# A nanobody interface with a bacterial tetratricopeptide repeat protein

The starting design is a 118-residue nanobody (VHH) that lies across the helices of a bacterial tetratricopeptide repeat protein and touches them with all three CDR loops.

Target: MRNAADILERAEVLEEKGNYAEAERLYKKALALKSKDVASNSSELVPYIYNLAMAQYVVDHLDDALLSFNRLLSILSTDEEHISGEIKEIRGLIADIKKEMEEGNAADLPMAAGA

Starting design: QVQLVESGGGLVQAGGSLRLSCVVSGSLAHVITAGWYRQAPGKQRELVAAIGIRDTTEYVDSVKGRFTISKDNAKKTVYLQMNSLKPEDTADYFCNLRSFSVGRVDVWGQGTQVTVSS

Folding the sequences together gives this model.
């Protein structure tokens, strides 16, 4: 029987091989399995949410990636230990994704003027 | 499992250059930050340079303009280009990765020695 950590590792291998769509699918499965074992705001979910968010970003699922990164921030923000450098990087990624969504929508539906 | 192997250290005369490499045995794409630290005998390990997943860089003041950190995701390698080396740069240099891996926050290499002679 595979556990969540094993599935996470398999998804990482697929990602290294360039199979990002399948990697995203496995990251979703790994997160779902881990979520059954811990509270919804558990810091144990961090690697699962982060890996999923990054995979979603790579495959251009920008709405999903934003949701995942915002969930990640909410967990990191309740951590008693300060992880400010990592939070800053995640906030930067969220800002980058939002900018890409504005520019991408503009390319598809000319929304560059501040959608 | 992420493992780091540093290389590129050695003996060099003042004013010379070295390029340190840190080869990663895991995925570099999941790393939040990578860094180079150094430790001279009898001193605490200090940050030299860091690079974030967004390619943002930071440097200790003493190496600004002389050292450049970079990464190559295809080669799974983090670099430190060290130019205009000074005797005070003599130290063991260590690669560090921070990731959201299960059960791990930091990964360290075993280090590579840089000796700068006058």
């Amino acid at each position: 029987m595979r556990n969540a950590a094993d599935i996470l590792e398999r998804a990482e291998v697929l990602e290294e091989k360039g199979n990002y769509a399948e990697a995203e699918r496995l990251y979703k499965k790994a997160l779902a399995l881990k979520s059954k074992d811990v509270a919804s705001n558990s810091s144990e979910l961090v690697p699962y949410i982060y890996n999923l968010a990054m995979a979603q970003y790579v495959v251009d699922h920008l709405d999903d990636a934003l949701l995942s990164f915002n969930r990640l921030l909410s967990i990191l923000s309740t951590d008693e230990e300060h992880i400010s450098g990592e939070i800053k990087e995640i906030r930067g990624l969220i800002a980058d994704i939002k900018k890409e969504m504005e520019e991408g929508n503009a390319a598809d539906l000319p929304m560059a003027a501040g959608a | 499992q992420v493992q780091l192997v540093e290389s590129g250290g050695g003996l060099v005369q003042a004013g010379g250059s070295l390029r340190l490499s840190c080869v990663v045995s895991g995925s570099l794409a999941h790393v939040i930050t990578a860094g180079w630290y150094r430790q001279a005998p009898g001193k605490q390990r200090e940050l030299v340079a860091a690079i974030g997943i967004r390619d943002t860089t930071e440097y200790v003041d003493s190496v600004k303009g002389r050292f450049t950190i970079s990464k190559d995701n295809a080669k799974k390698t983090v670099y430190l280009q060290m130019n205009s080396l000074k005797p005070e740069d003599t130290a063991d240099y260590f690669c560090n990765l921070r990731s959201f891996s299960v059960g791990r926050v930091d990964v360290w290499g075993q280090g590579t020695q840089v000796t700068v002679s006058s």

All structures and binding effects described here come from computational prediction, not from laboratory measurement. Residues are numbered sequentially along each chain, without an antibody numbering scheme.

In the binder's CDR1, His30 hydrogen-bonds to target Asn51, and Ile32 rests against target Tyr50, Glu86 and Glu89. CDR2 gathers around target Glu89, with binder Arg54 extending to a salt bridge with target Asp96. Phe100 of CDR3 lies against target Val46, Tyr50, Leu76 and Glu86, and framework Lys76 pairs with target Glu16. All mutations are in the binder, and each mutant is compared with the template, the best design up to that point.

## Contacts across the three loops

The predicted effect of His30Met/Thr56Pro on binding is detrimental. In the template, His30 (CDR1) and Thr56 (CDR2) hydrogen-bond to target Asn51 and Glu89, respectively. Neither replacement has a comparable polar group, but the mutant cannot be placed reliably, and the two effects cannot be separated.

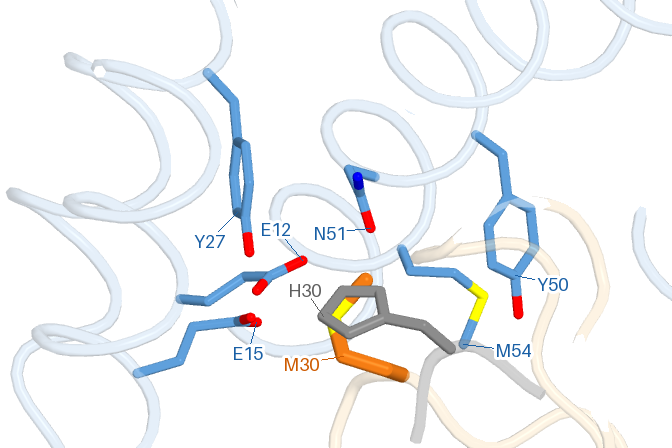
His30Met near target Glu15, Tyr50, Asn51 and Met54, with the old side chain gray, the new one orange and target residues blue. Only one of the repeated predictions is pictured each time, with dashes for its possible hydrogen bonds; the description keeps to bonds found in a majority of the models.

Arg54Asp, in CDR2, reduces predicted binding. Arginine lies along target Glu89, Gly92 and Leu93, hydrogen-bonds to the Gly92 backbone and pairs with Asp96. The mutant's position is uncertain, but a short, negative side chain would probably be repelled by Glu89 and Asp96.

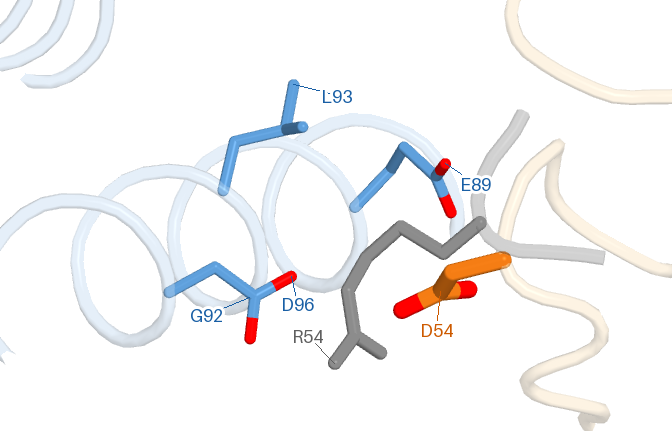
Arg54Asp with target Glu89, Gly92, Leu93 and Asp96.

With Ile53Thr, also in CDR2, the binder is expected to bind about as before. Threonine gives up isoleucine's contact with target Met54 but keeps the backbone hydrogen bond to Glu89, suggesting that the Met54 contact is dispensable.

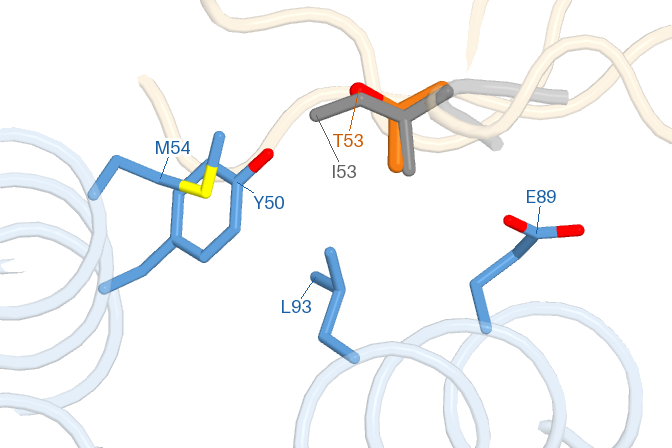
Ile53Thr with target Met54, Glu89 and Leu93.

Phe100Lys, in CDR3, has an unfavorable effect on modelled binding. The phenyl ring covers a largely nonpolar target patch around Val46, Tyr50 and Leu76. No dependable arrangement emerges for lysine, whose charge is likely costly to bury there, even with Glu86 nearby.

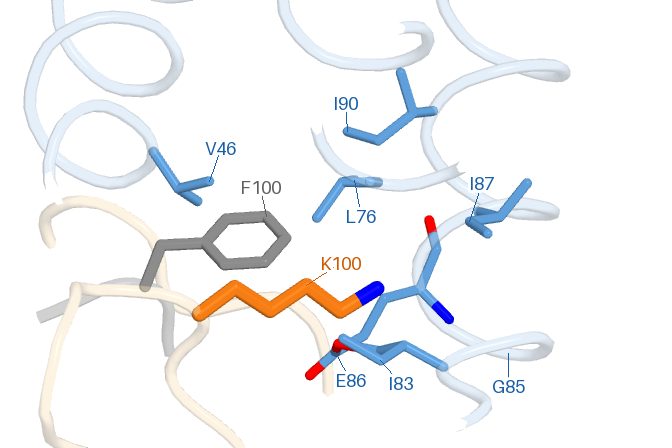
Phe100Lys, laid onto the earlier design's pose, with target Val46, Leu76, Ile83, Glu86 and Ile90.

## CDR1 near target Glu16 and Asn51

Gly26Ile greatly improves predicted binding and enters the template. Glycine only grazes target Glu16, and isoleucine makes no consistent target contact. However, binder His30 gains contacts with target Tyr50 and Met54 and a backbone hydrogen bond to Tyr50. Replacing flexible glycine may settle CDR1 into a better-fitting shape.

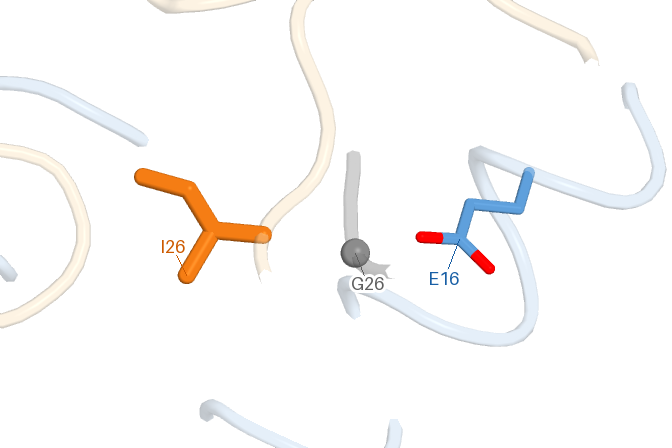
Gly26Ile with target Glu16.

With His30Ser, the binder is predicted to bind less tightly. In this template, histidine hydrogen-bonds to target Glu15 and Asn51 and touches Tyr50 and Met54. Serine, apparently too short to span these residues, holds no lasting contact, and the backbone bond from binder Ser101 to Asn51 also disappears.

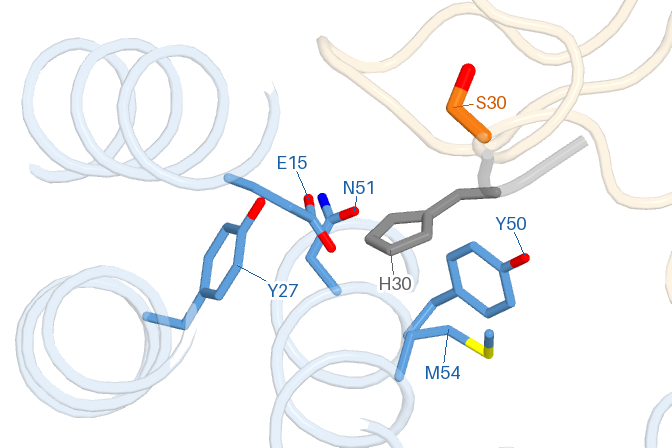
His30Ser with target Glu15, Tyr50, Asn51 and Met54.

## The Val46–Leu76 patch and the Asp96 edge

The computed effect of Phe100Leu on binding is neutral. Leucine still meets target Val46, Tyr50 and Leu76, although it loses Glu86, and binder His30 loses its Tyr50 and Met54 contacts. A sizeable hydrophobic side chain appears sufficient here, even without a ring.

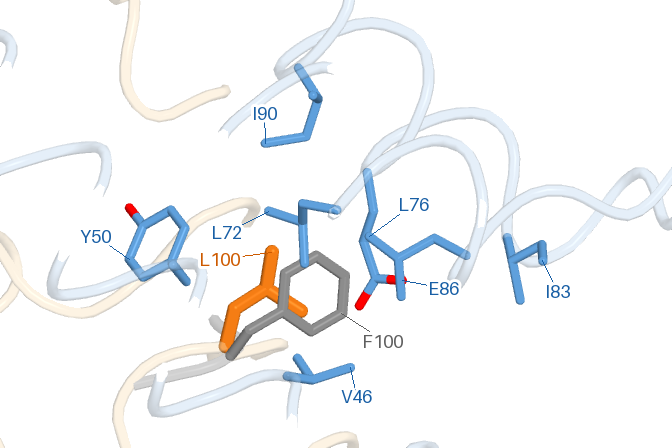
Phe100Leu with target Val46, Tyr50, Leu76 and Glu86.

Phe100Asn/Ser101Thr, in CDR3, lowers predicted binding. Asparagine hydrogen-bonds to target Glu86 and still touches Val46, but leaves Tyr50 and Leu76. Threonine lacks the backbone bond that serine makes to target Asn51. The new polar contact seemingly fails to offset these losses, though either mutation could be responsible.

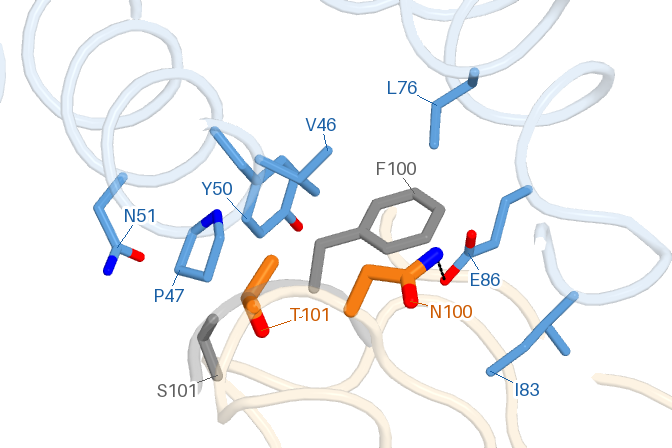
Phe100Asn/Ser101Thr with target Val46, Tyr50, Asn51, Leu76 and Glu86.

With Ile53Leu/Arg54Tyr, the binder is expected to bind far more weakly. The template's isoleucine touches target Met54, Glu89 and Leu93, while its arginine pairs with Asp96. Tyrosine cannot form that salt bridge, and leucine branches differently from isoleucine. The mutant has no trustworthy placement, so each mutation's share is unknown.

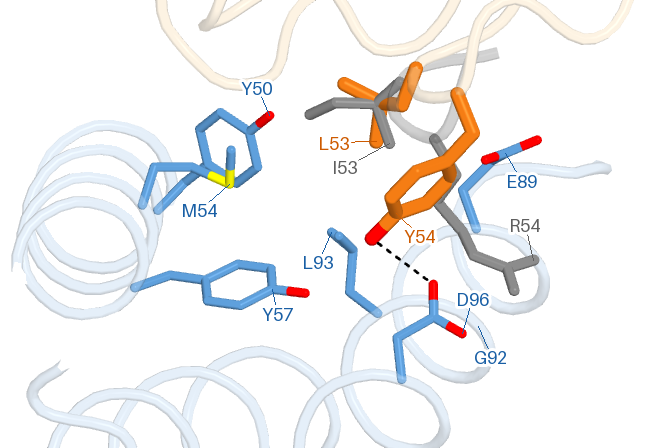
Ile53Leu/Arg54Tyr with target Met54, Glu89, Leu93 and Asp96.

The effect of Phe100Ser on predicted binding is detrimental. Serine keeps target Tyr50 but loses Val46, Leu76 and Glu86, probably leaving the nonpolar patch poorly covered. CDR1 also adjusts, with binder Ala29 taking over the backbone bond to Tyr50 from His30.

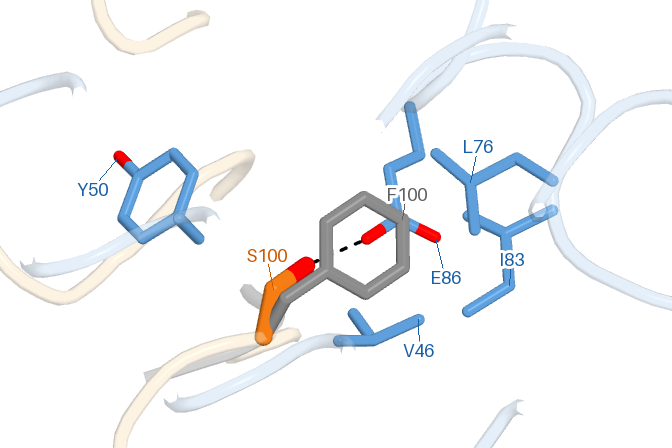
Phe100Ser with target Val46, Tyr50, Leu76 and Glu86.

## CDR1 and the Glu89–Asp96 helix

Ala34Met, in CDR1, improves modelled binding and is carried forward. Neither residue makes sustained contact with the target, so the contacts do not explain the gain. The larger side chain might support the loops from within the nanobody.

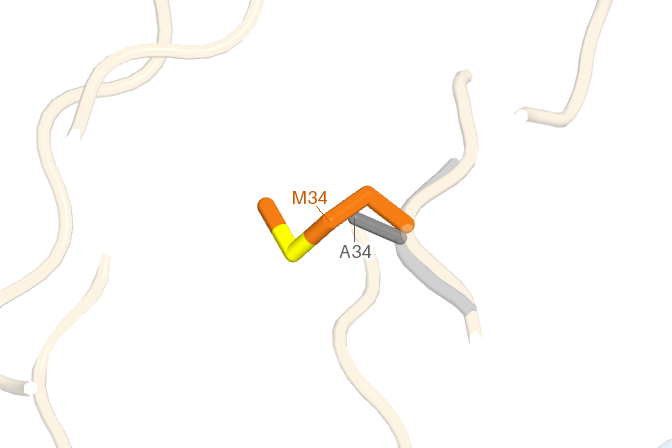
Ala34Met, with no target residue close enough to be drawn.

With Arg54His, predicted binding is much weaker. Histidine still touches target Gly92 and Leu93 and adds Glu89, but the Gly92 backbone bond is lost and the Asp96 salt bridge becomes a hydrogen bond. Binder Arg104 also loses its salt bridge to target Asp79. A shorter, mostly uncharged side chain seems a poor substitute on this acidic edge.

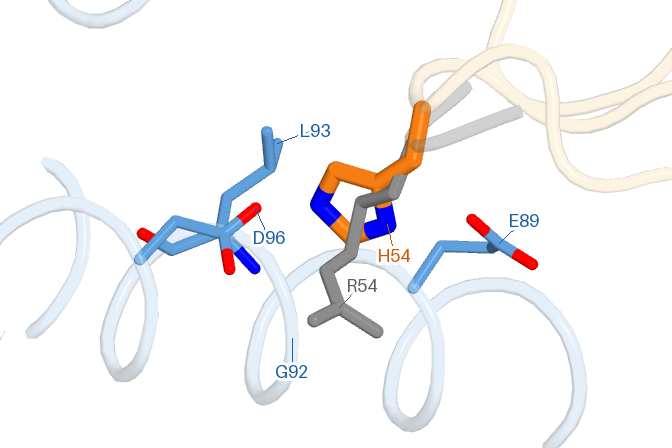
Arg54His with target Glu89, Gly92, Leu93 and Asp96.

Ile53Val has a favorable predicted effect and joins the template. Valine drops target Met54 and keeps Leu93, and the backbones of binder residues 53 and 54 both regain hydrogen bonds to Glu89, although some CDR1 and CDR3 contacts lapse. A smaller side chain may let CDR2 sit closer. Threonine, similar in size but neutral in an earlier template, may suit Leu93 less well because it is polar.

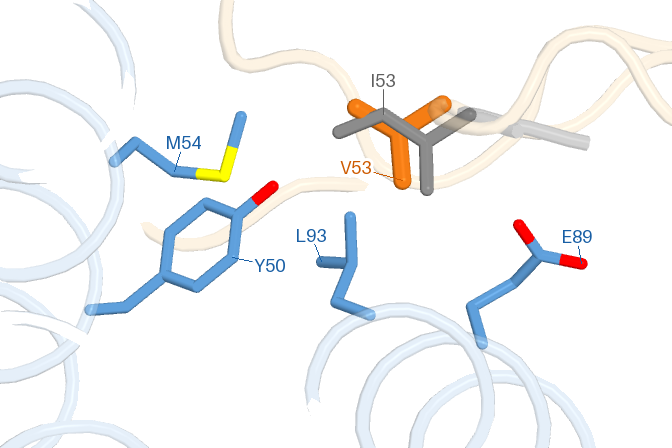
Ile53Val with target Met54, Glu89 and Leu93.

Arg54Leu/Phe100Tyr sharply reduces computed binding. Leucine keeps target Gly92 and Leu93 but none of arginine's polar bonds to Glu89, Gly92 and Asp96. Tyrosine gains a hydrogen bond to target Glu86 and loses Leu76. The result agrees with the other Arg54 replacements, but the tyrosine's own effect is not isolated.

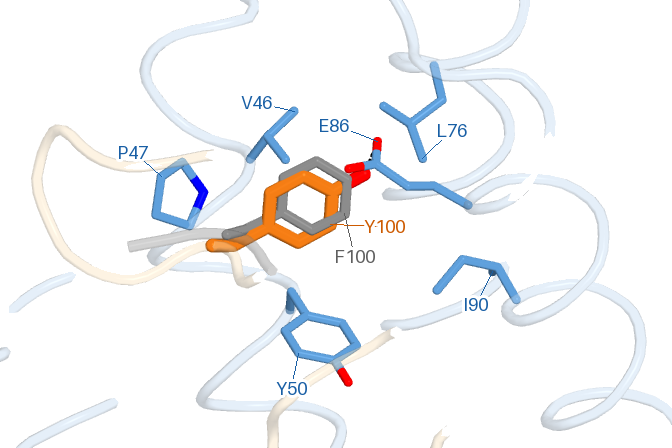
Phe100Tyr with target Val46, Tyr50, Leu76 and Glu86.

With His30Ser, now in the updated template, the binder is predicted to bind far less tightly. Only the backbone bond to target Tyr50 survives. The hydrogen bonds to Glu15 and Asn51 and the contacts with Tyr27 and Met54 vanish, and restored CDR3 bonds to Asn51 and Asp79 evidently do not compensate.

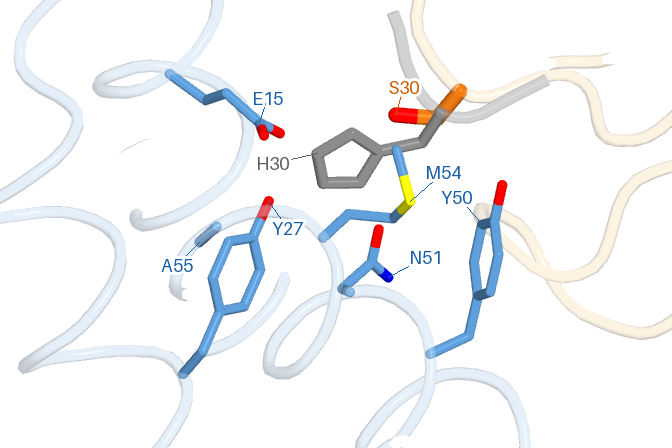
His30Ser with target Glu15, Tyr27, Tyr50, Asn51 and Met54.

## Around target Tyr50 and Gly85

The predicted effect of Thr33Ile/Ser99Thr is favorable, and both mutations pass into the template. In CDR1, Thr33 only brushes target Glu89, whereas isoleucine rests against both Gly85 and Glu89, plausibly using the room that glycine leaves on the helix. In CDR3, Thr99 lightly touches target Tyr50, which Ser99 does not hold, and binder His30 and Ser101 also gain Tyr50 contacts. Neither mutation can be credited alone.

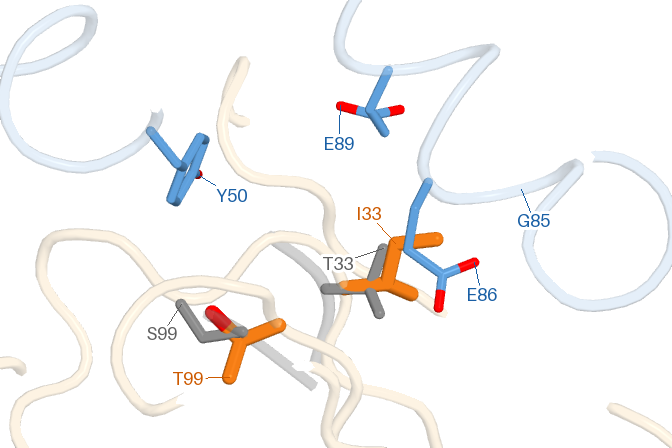
Thr33Ile/Ser99Thr with target Tyr50, Gly85 and Glu89.

Ser101Ala/Gly103Ala, in CDR3, weakens modelled binding. Residue 101 loses its contact with target Tyr50 and passes its Asn51 backbone bond to binder Phe100. Residue 103 no longer grazes target Pro47, and the salt bridge from binder Arg104 to Asp79 breaks. Either mutation may reshape the loop.

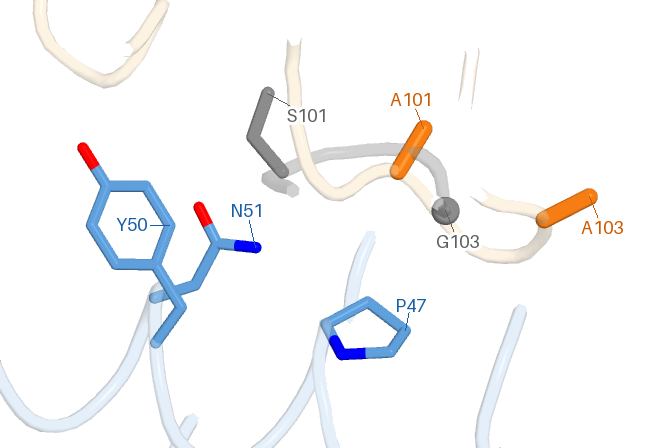
Ser101Ala/Gly103Ala with target Pro47, Tyr50 and Asn51.

With Ile33Val/Gly52Pro, the binder is expected to bind less well. Valine loses isoleucine's contacts with target Gly85 and Glu89. Proline in CDR2, like glycine, only skims Glu89, but neighboring Val53 loses its backbone bond to that residue, and binder Asp106 approaches the like-charged target Glu86. Shorter reach and a constrained backbone may both contribute.

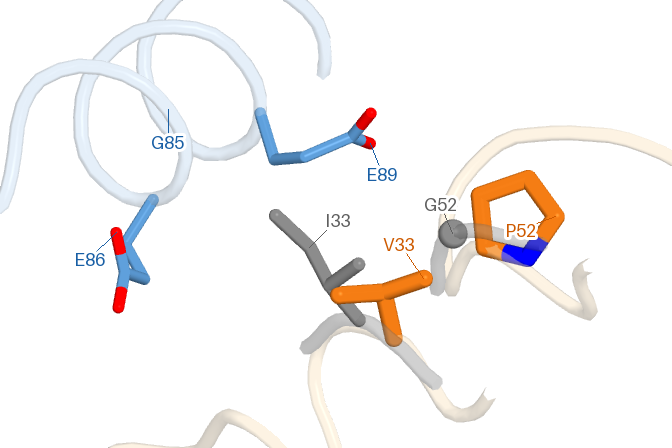
Ile33Val/Gly52Pro with target Gly85, Glu86 and Glu89.

## The final interface

The best design carries Gly26Ile/Thr33Ile/Ala34Met/Ile53Val/Ser99Thr. It is predicted to bind far better than the starting design, with a confidently modelled interface.

Final design: QVQLVESGGGLVQAGGSLRLSCVVSISLAHVIIMGWYRQAPGKQRELVAAIGVRDTTEYVDSVKGRFTISKDNAKKTVYLQMNSLKPEDTADYFCNLRTFSVGRVDVWGQGTQVTVSS

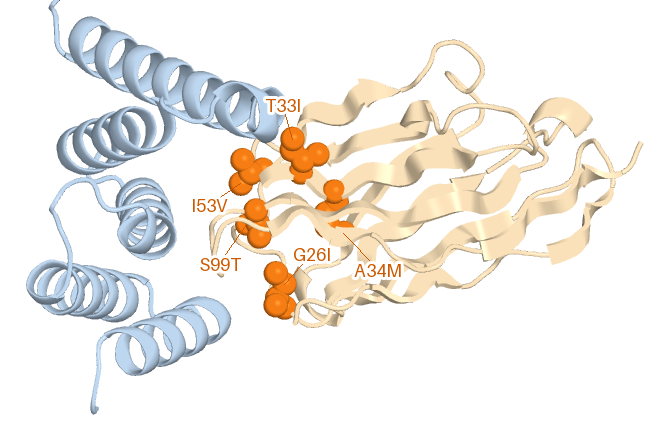
The final complex, with the target pale blue, the binder pale orange and side chains that differ from the start as orange spheres.

The predictions favor keeping three binder positions as the main supports. Position 30 suits histidine, which reaches target Glu15 and Asn51 while lying against Tyr27, Tyr50 and Met54. Position 54 suits arginine, long enough to run past Gly92 and Leu93 and charged to pair with Asp96. Position 100 suits phenylalanine or leucine over Val46, Tyr50 and Leu76.

Around these, the predictions favor valine at 53, with its backbone bonded to target Glu89, and isoleucine at 33, tested together with threonine at 99. Isoleucine at 26 and methionine at 34 appear to help indirectly. Binder Arg98 and Arg104 pair with target Glu86 and Asp79 in the final model, although neither is varied.

The predictions disfavor serine at 30, acidic or uncharged replacements at 54, and small polar or charged side chains at 100. Prolines in CDR2 and changes to Ser101 or Gly103 also merit caution, though they appear only in double mutants.